Client: What is the target?

Consultant: It is a KEOPS complex subunit from a Thermoprotei archaeon. The site runs from a partly helical stretch, through a loop, onto neighbouring strands.

Client: Here are the sequences, with an antibody Fv as the binder.

Target: MEISLTIRVDAASTLVAKALSEALEPDNVQLPERVQLAVRVRGEILEISLRSSDIGSLLNTMNDILSCLQPALKLSLKHS

Starting design: VH: EVQLVESGGGLIQPGGSLRLSCVVSGFTVSSHGMSWIRQAPGKGLEWVSVIFKLGTILYADSVKGRFTISRDSSQNTLYLQMNSLRAEDTAVYYCARQGYYFDAWGQGTLVTVSS VL: DIQMTQSPSPLSASVGDRVTITCQASQDFIGYLNWYQQKPGKAPKLLIHDYDELYAGVPSRFSGSGSGTDFTFTISSLQPEDIATYYCQQLTYHGSTFGGGTKVEIK

Structure prediction before any mutation:
Amino acid sequence: MEISLTIRVDAASTLVAKALSEALEPDNVQLPERVQLAVRVRGEILEISLRSSDIGSLLNTMNDILSCLQPALKLSLKHS
Amino acid sequence: EVQLVESGGGLIQPGGSLRLSCVVSGFTVSSHGMSWIRQAPGKGLEWVSVIFKLGTILYADSVKGRFTISRDSSQNTLYLQMNSLRAEDTAVYYCARQGYYFDAWGQGTLVTVSS
Amino acid sequence: DIQMTQSPSPLSASVGDRVTITCQASQDFIGYLNWYQQKPGKAPKLLIHDYDELYAGVPSRFSGSGSGTDFTFTISSLQPEDIATYYCQQLTYHGSTFGGGTKVEIK
């Protein structure tokens, strides 16, 4: 059994959406081996897809993602 | 004017070692993920290794324990140290800049492992 | 451990033909699916990224589609300069795998 989670963030601009996606590059996310992650920018929307058979790992990864997004959002809005 | 130039290829005997270099220009080697990809003569592409912006490294299973990827920002150069070389390591080796795809490639350097 | 299987290989077509190349993953994955063109003696060149997004400067006759495990690359009207080998690439945060390639030739 695998669990999937999709998070859509309306970033209100492509510039902000791209900045958020860069915060989620491999070095910035502590991704367990059994968690799959993809990050996409489609217009002003940031789409984050997660999949794992381990719900604990999925939840930990979701928390790490949210922690990465807060600083990136603050910097992007300051320069927009 | 992004450019990547590989060098260091050549003929080596099985069990030997070789270090490949990839000098980049138009960007800083540490500002992007950087990968090595190889292509055996007449065959397809095989990803070998990546080093990400902050230094996280991944290897393909076929080279793990034998190859080491590294970079030197002062020389703007990516390296691949290849040890315990085998005949199946014979290939053209490309370096590439990596994000969610490989958007810039070098022209490759040939490594031939033959007794 | 995701294997990527491309077909057909090789492929012969005439100028003006619609060319379709398929790529199949050994299992469903969360990640990226890209397509590259490689001409003899040259490095590969990115055409399509993230399943269906055309890379900057790539002619619109190239397209990608698919989901799950089944992916398709299409040339809507084959041109002489499109003679090359085409590769799909699966890429995730854990590594990458290429398909075996499809050599497109003029018949």
């Amino acid at each position: 059994m695998e669990i999937s989670l999709t998070i859509r963030v309306d970033a209100a601009s492509t510039l902000v959406a791209k900045a958020l996606s860069e915060a989620l590059e491999p070095d910035n996310v502590q991704l367990p081996e059994r968690v799959q992650l993809a990050v996409r920018v489609r217009g002003e929307i940031l789409e984050i897809s997660l999949r794992s058979s381990d719900i604990g790992s999925l939840l930990n990864t979701m928390n790490d993602i949210l922690s990465c997004l807060q600083p990136a959002l603050k910097l992007s809005l300051k320069h927009s | 004017e992004v450019q990547l130039v590989e060098s260091g290829g050549g003929l080596i005997q099985p069990g030997g070692s070789l270090r490949l270099s990839c000098v980049v220009s138009g960007f800083t080697v540490s500002s992007h993920g950087m990968s090595w990809i190889r292509q055996a003569p007449g065959k397809g592409l095989e990803w070998v290794s990546v080093i990400f912006k902050l230094g996280t490294i991944l290897y393909a299973d076929s080279v793990k324990g034998r190859f080491t990827i590294s970079r030197d920002s002062s020389q703007n150069t990516l390296y691949l140290q290849m040890n315990s070389l085998r005949a199946e390591d014979t290939a053209v080796y490309y370096c590439a800049r990596q994000g969610y795809y490989f958007d810039a490639w070098g022209q490759g350097t040939l490594v031939t492992v033959s007794s | 451990d995701i294997q990527m299987t491309q077909s057909p290989s090789p492929l012969s077509a005439s100028v003006g033909d619609r060319v379709t190349i398929t790529c199949q993953a050994s299992q469903d994955f969360i990640g990226y699916l890209n397509w590259y063109q490689q001409k003899p003696g040259k490095a590969p060149k990115l055409l399509i990224h993230d399943y269906d997004e055309l890379y900057a400067g790539v002619p619109s006759r190239f397209s990608g589609s698919g989901s799950g495990t089944d992916f398709t690359f299409t040339i809507s009207s084959l041109q002489p300069e499109d003679i090359a080998t085409y590769y799909c690439q699966q890429l995730t945060y854990h590594g990458s795998t290429f398909g075996g390639g499809t050599k497109v030739e003029i018949k």

Consultant: The structures and outcomes are all computed, with no binding measured. Numbering is sequential along each chain; binder residues carry VH or VL, and the rest are the target's. The best design so far is the baseline.

Client: How does a variant with VL Asp52 to Gln, Tyr93 to Arg and His94 to Tyr fare?

Consultant: Worse, by prediction. In CDR-L3, the arginine trades a backbone hydrogen bond with Leu24 for bonds with Pro26 and Val29, while the new tyrosine loses Leu31, Pro32 and Glu33. VL Gln52 makes no lasting contact. No single mutation can be blamed.

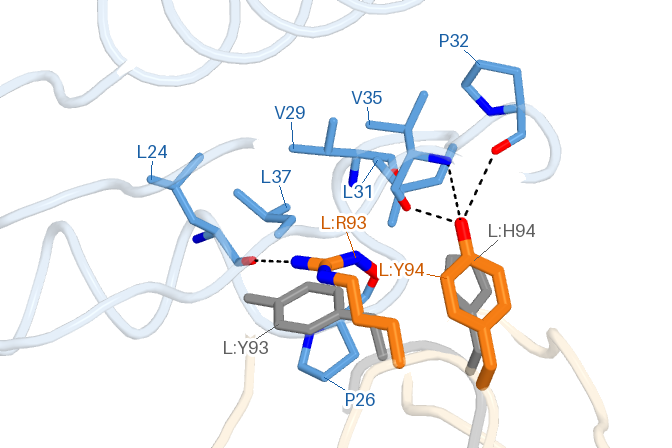
VL Tyr93 to Arg and His94 to Tyr near Leu24, Pro26 and Val35, with old side chains gray, new ones orange and target residues blue. Only one of the repeated predictions is pictured each time, with dashes for its possible hydrogen bonds; the text follows the consensus of the predictions, so the two can differ.

Client: Which way does affinity move with VL Asp28 to Asn?

Consultant: Downward, in the model. This CDR-L1 aspartate forms a salt bridge with Arg51, which neutral asparagine loses, so the charge probably matters. Some CDR-H2 hydrogen bonds to Asp27 also disappear.

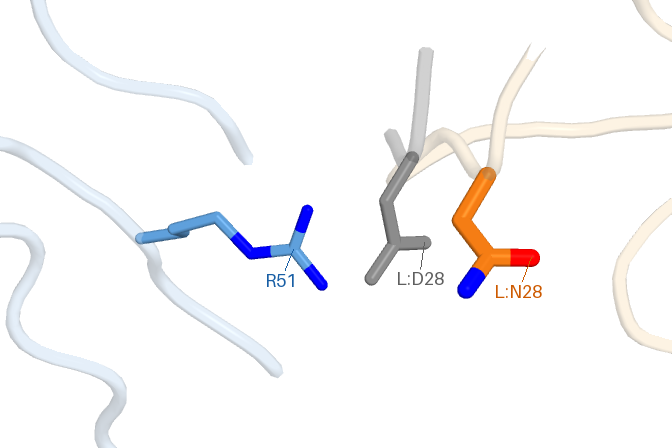
VL Asp28 to Asn beside target Arg51.

Client: Is the VH Leu54 to Lys variant worse at binding?

Consultant: No, it is predicted to be better, and becomes the baseline. The CDR-H2 lysine keeps leucine's backbone hydrogen bond and packing with Asp27, and adds a hydrogen bond to Asn28. A long, positively tipped side chain plausibly suits this polar, acidic patch.

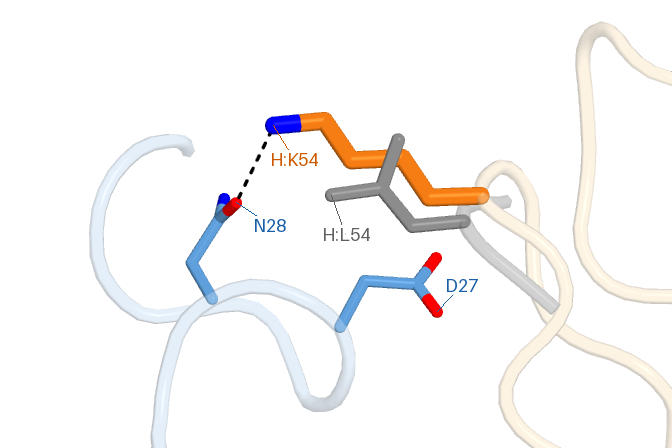
VH Leu54 to Lys with target Asp27 and Asn28.

Client: Does VL Asp50 to Tyr make a weaker binder?

Consultant: Yes, a weaker one is expected. Tyrosine still lies against Arg40 but cannot form the CDR-L2 aspartate's salt bridge, and VL Gly31 loses its hydrogen bond to that arginine. VL Asp52 and Glu53 pair with Arg40 instead, apparently without compensating.

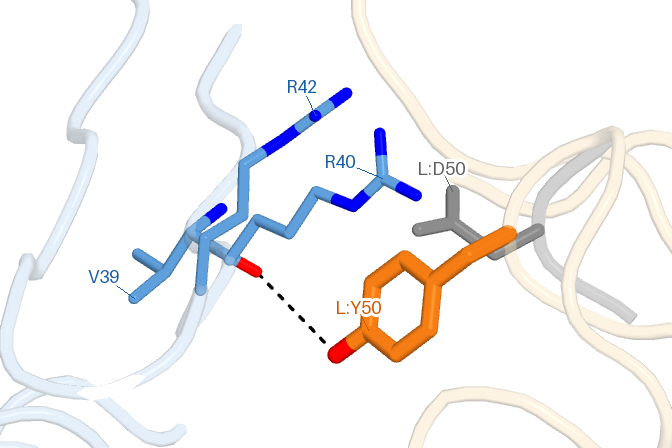
VL Asp50 to Tyr near target Val39, Arg40 and Arg42.

Client: How does VH Tyr100 to Trp alter recognition?

Consultant: Predicted recognition improves, so the baseline takes this mutation. The CDR-H3 tyrosine only grazes Glu25 and Val39, whereas tryptophan rests on Pro26. Its larger aromatic face is likely a good partner for the proline ring.

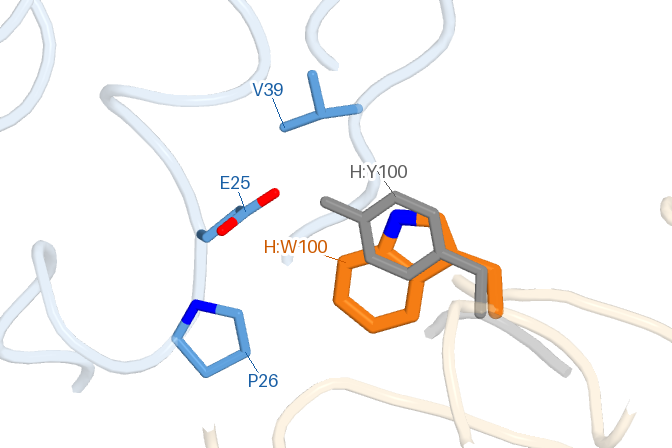
VH Tyr100 to Trp with target Glu25, Pro26 and Val39.

Client: How does VH Lys54 to Leu, with VL Asp50 to Ser and Tyr51 to Leu, compare?

Consultant: Its computed affinity falls far short of the baseline. VH Leu54 lacks lysine's hydrogen bonds to Asp27 and Asn28, and VL Ser50 gives up the salt bridges to Arg40 and Arg42. VL position 51 stays marginal. The losses in both chains may add up.

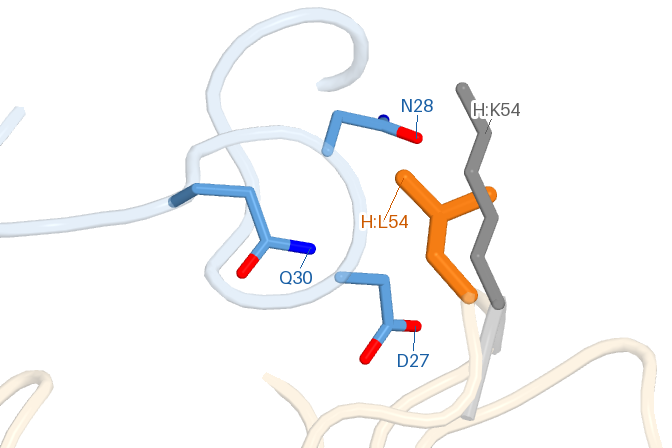
VH Lys54 to Leu near target Asp27, Asn28 and Gln30, with the old binder overlaid on the new pose.

Client: How does VL Asp52 to Gln fare alone?

Consultant: About equally, the model says, and the baseline stands. Neither side chain holds a lasting contact with the target.

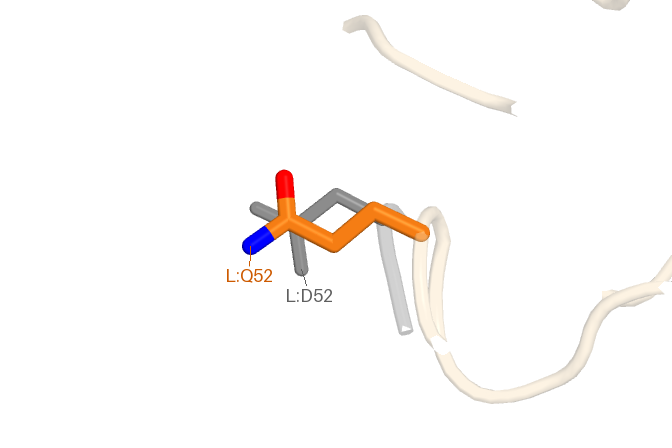
VL Asp52 to Gln, with no target residue near enough to draw.

Client: Where does affinity go with VL Phe29 to Trp, Ile30 to Gln and Tyr32 to Glu?

Consultant: Sharply downward, by prediction. The tryptophan takes over the strand surface from Gln36 to Arg51 that isoleucine covers in the baseline. But VL positions 30 and 32 nearly disengage, losing their hydrogen bonds to Gln36 and Val39. Packing alone seems a poor replacement, though the mutations cannot be separated.

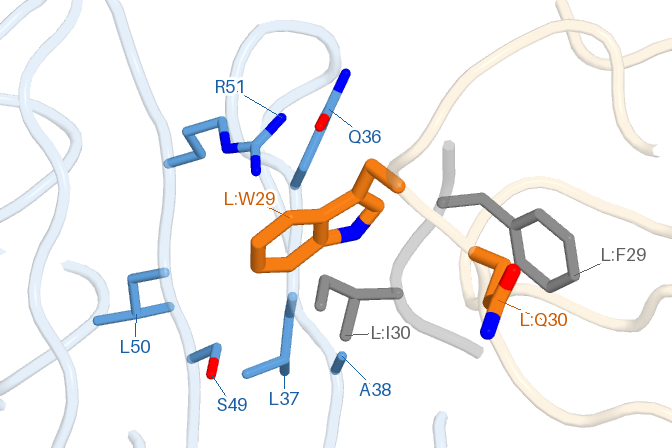
VL Ile30 to Gln and Phe29 to Trp near target Gln36, Ala38 and Arg51, with the old binder overlaid on the new pose.

Client: Is VL Tyr93 to Arg, by itself, worse at binding?

Consultant: Yes, far worse in the prediction. Tyrosine nestles among Pro26, Leu31 and Leu37 and hydrogen-bonds to the Leu24 backbone. Arginine bonds to Pro26 instead and loses Leu37, while some CDR-H2 hydrogen bonds break. This nonpolar patch seems to prefer a ring to a charge.

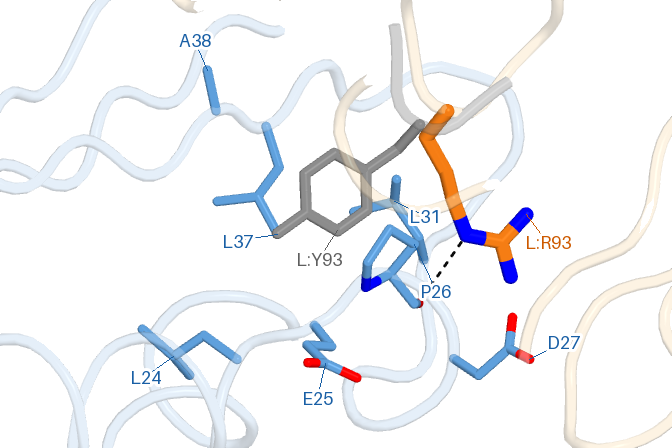
VL Tyr93 to Arg among target Leu24, Pro26, Leu31 and Leu37.

Client: Does VH Trp100 to Lys weaken the binder?

Consultant: Yes, in the model. Lysine hydrogen-bonds to Ser21 and the Val39 backbone but leaves Pro26, and VL Tyr93 loses its bond to Leu24. Covering the proline appears worth more than these polar contacts.

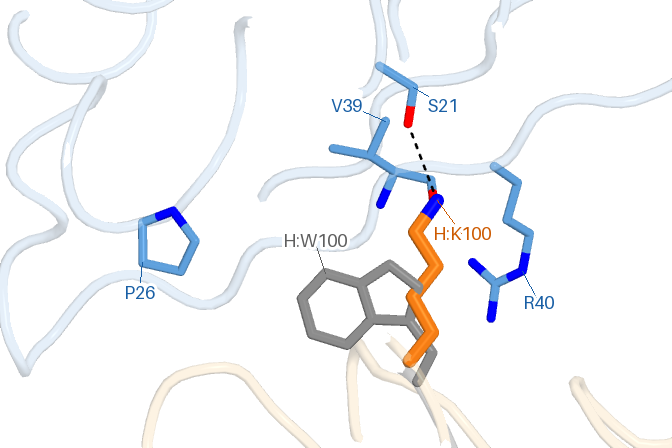
VH Trp100 to Lys with target Ser21, Pro26 and Val39.

Client: What does VL His94 to Tyr alone do to recognition?

Consultant: Modelled recognition worsens. Both rings lie against Leu31 and Glu33 and hydrogen-bond to the backbone of Pro32 and Val35, so the contacts don't explain the drop.

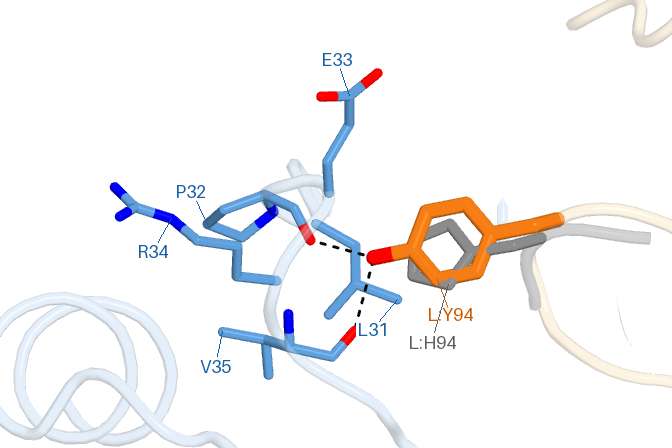
VL His94 to Tyr beside the target loop from Leu31 to Val35.

Client: How does VH Phe52 to Tyr compare in affinity?

Consultant: It is predicted to match the baseline closely, and is not kept. Either ring sits on Pro26, and the added hydroxyl finds no target partner.

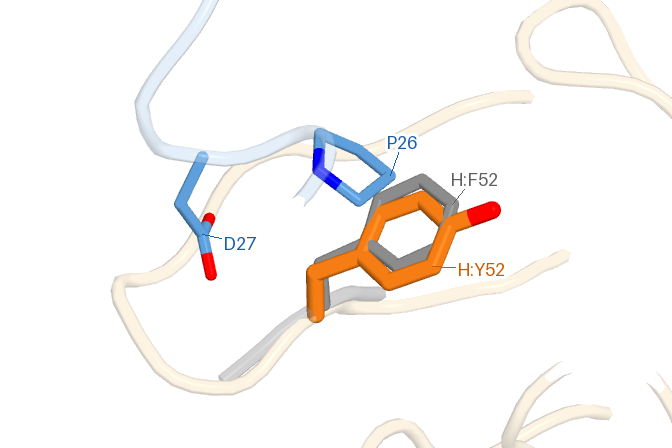
VH Phe52 to Tyr near target Pro26 and Asp27.

Client: How does VL His94 to Gly fare?

Consultant: Far worse, as computed. With no side chain, the position loses both its packing and its hydrogen bonds to the target loop. Histidine seems to be an anchor there.

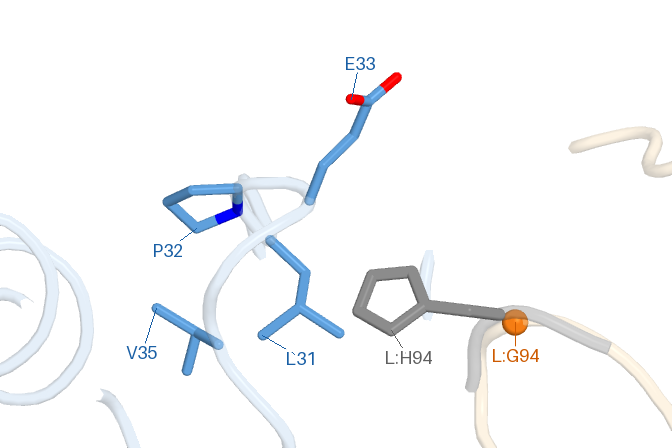
VL His94 to Gly with target Leu31, Pro32, Glu33 and Val35.

Client: Which way does VH Thr56 to Ile move affinity?

Consultant: Downward, by prediction. Isoleucine retains the backbone hydrogen bond and packing with Asp27, but lacks the hydroxyl that also bonds to it. That suggests a polar side chain suits this spot.

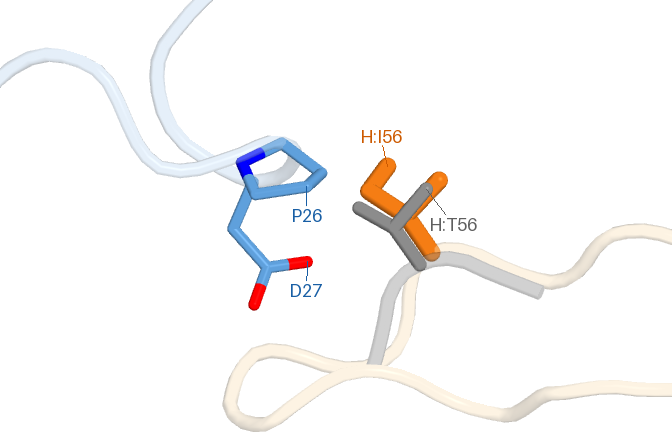
VH Thr56 to Ile beside target Pro26 and Asp27.

Client: Is VH Thr56 to Lys, with VL Asp28 to Glu and Asp52 to Gln, worse at binding?

Consultant: No, it is expected to be better, and all three enter the baseline. Lysine swaps threonine's side-chain bond to Asp27 for one to the Pro26 backbone, and glutamate preserves the Arg51 salt bridge. VL Gln52 makes no contact and changes little alone, so the gain probably comes from one or both of the others.

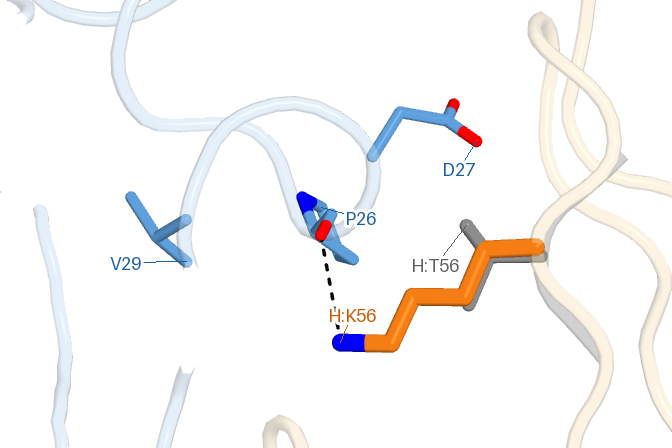
VH Thr56 to Lys with target Pro26, Asp27 and Val29.

Client: Does VH Lys54 to Val make a weaker binder?

Consultant: Yes, much weaker in the model. Valine still touches Asp27 but loses the hydrogen bonds to it and Asn28. The Glu25 salt bridge of VH Lys53 and hydrogen bonds from VH Gly55 and Lys56 go too. A short, branched side chain may unsettle the whole loop.

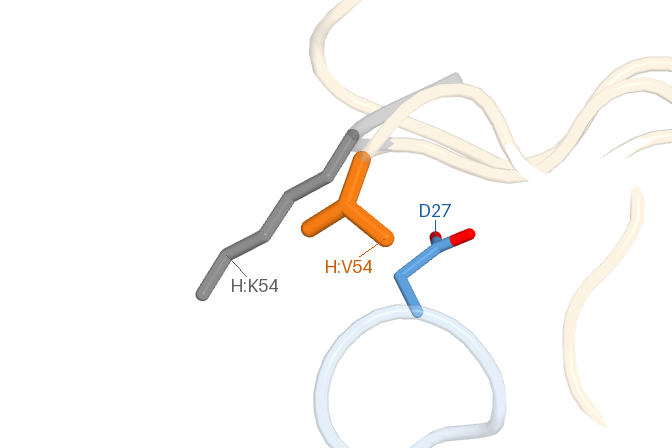
VH Lys54 to Val at target Asp27, with the old binder overlaid on the new pose.

Client: How do VL Phe29 to Met, Ile30 to Leu and Tyr51 to His alter recognition?

Consultant: Predicted recognition is essentially unchanged, so the baseline stays. Leucine keeps the backbone hydrogen bond to Gln36 and still covers the strands, gaining Leu50 while losing Leu37 and Ala38. The other two positions contribute little contact before or after.

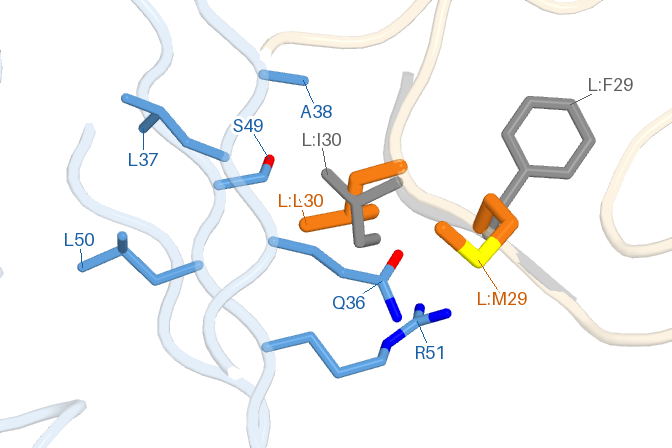
VL Ile30 to Leu and Phe29 to Met near target Gln36, Leu50 and Arg51.

Client: Which design is best overall?

Consultant: The one combining VH Leu54 to Lys, Thr56 to Lys and Tyr100 to Trp with VL Asp28 to Glu and Asp52 to Gln. It is predicted to bind far better than the start, with a confidently modelled interface.

Final design: VH: EVQLVESGGGLIQPGGSLRLSCVVSGFTVSSHGMSWIRQAPGKGLEWVSVIFKKGKILYADSVKGRFTISRDSSQNTLYLQMNSLRAEDTAVYYCARQGWYFDAWGQGTLVTVSS VL: DIQMTQSPSPLSASVGDRVTITCQASQEFIGYLNWYQQKPGKAPKLLIHDYQELYAGVPSRFSGSGSGTDFTFTISSLQPEDIATYYCQQLTYHGSTFGGGTKVEIK

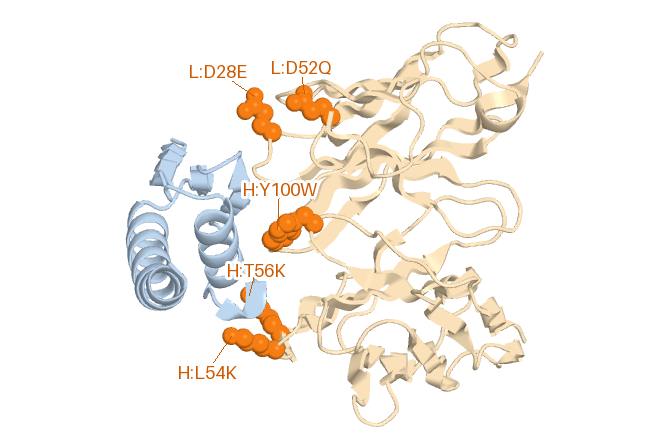
The final complex, target pale blue and binder pale orange, with side chains that differ from the start as orange spheres.

Client: So what does this target want from a binder?

Consultant: Around Glu25 to Asn28, the predictions favor a CDR-H2 that offers backbone hydrogen bonds to Asp27, with lysine at VH 54 and a hydrogen-bonding side chain at VH 56. For Pro26 and the nonpolar patch beside it, they favor aromatics: phenylalanine or tyrosine at VH 52, tryptophan at VH 100 and tyrosine at VL 93. Histidine at VL 94 holds the target loop.

On the strands, they favor acids at VL 28 and 50, facing Arg51 and Arg40. Isoleucine or leucine at VL 30 and tyrosine at VL 32 also seem to suit, though that evidence comes from combined mutations. VL 52 looks tolerant.

They argue against neutralising those acids, putting aliphatic side chains at VH 54 or 56, placing a positive charge at VH 100 or VL 93, and replacing VL His94 with glycine or tyrosine.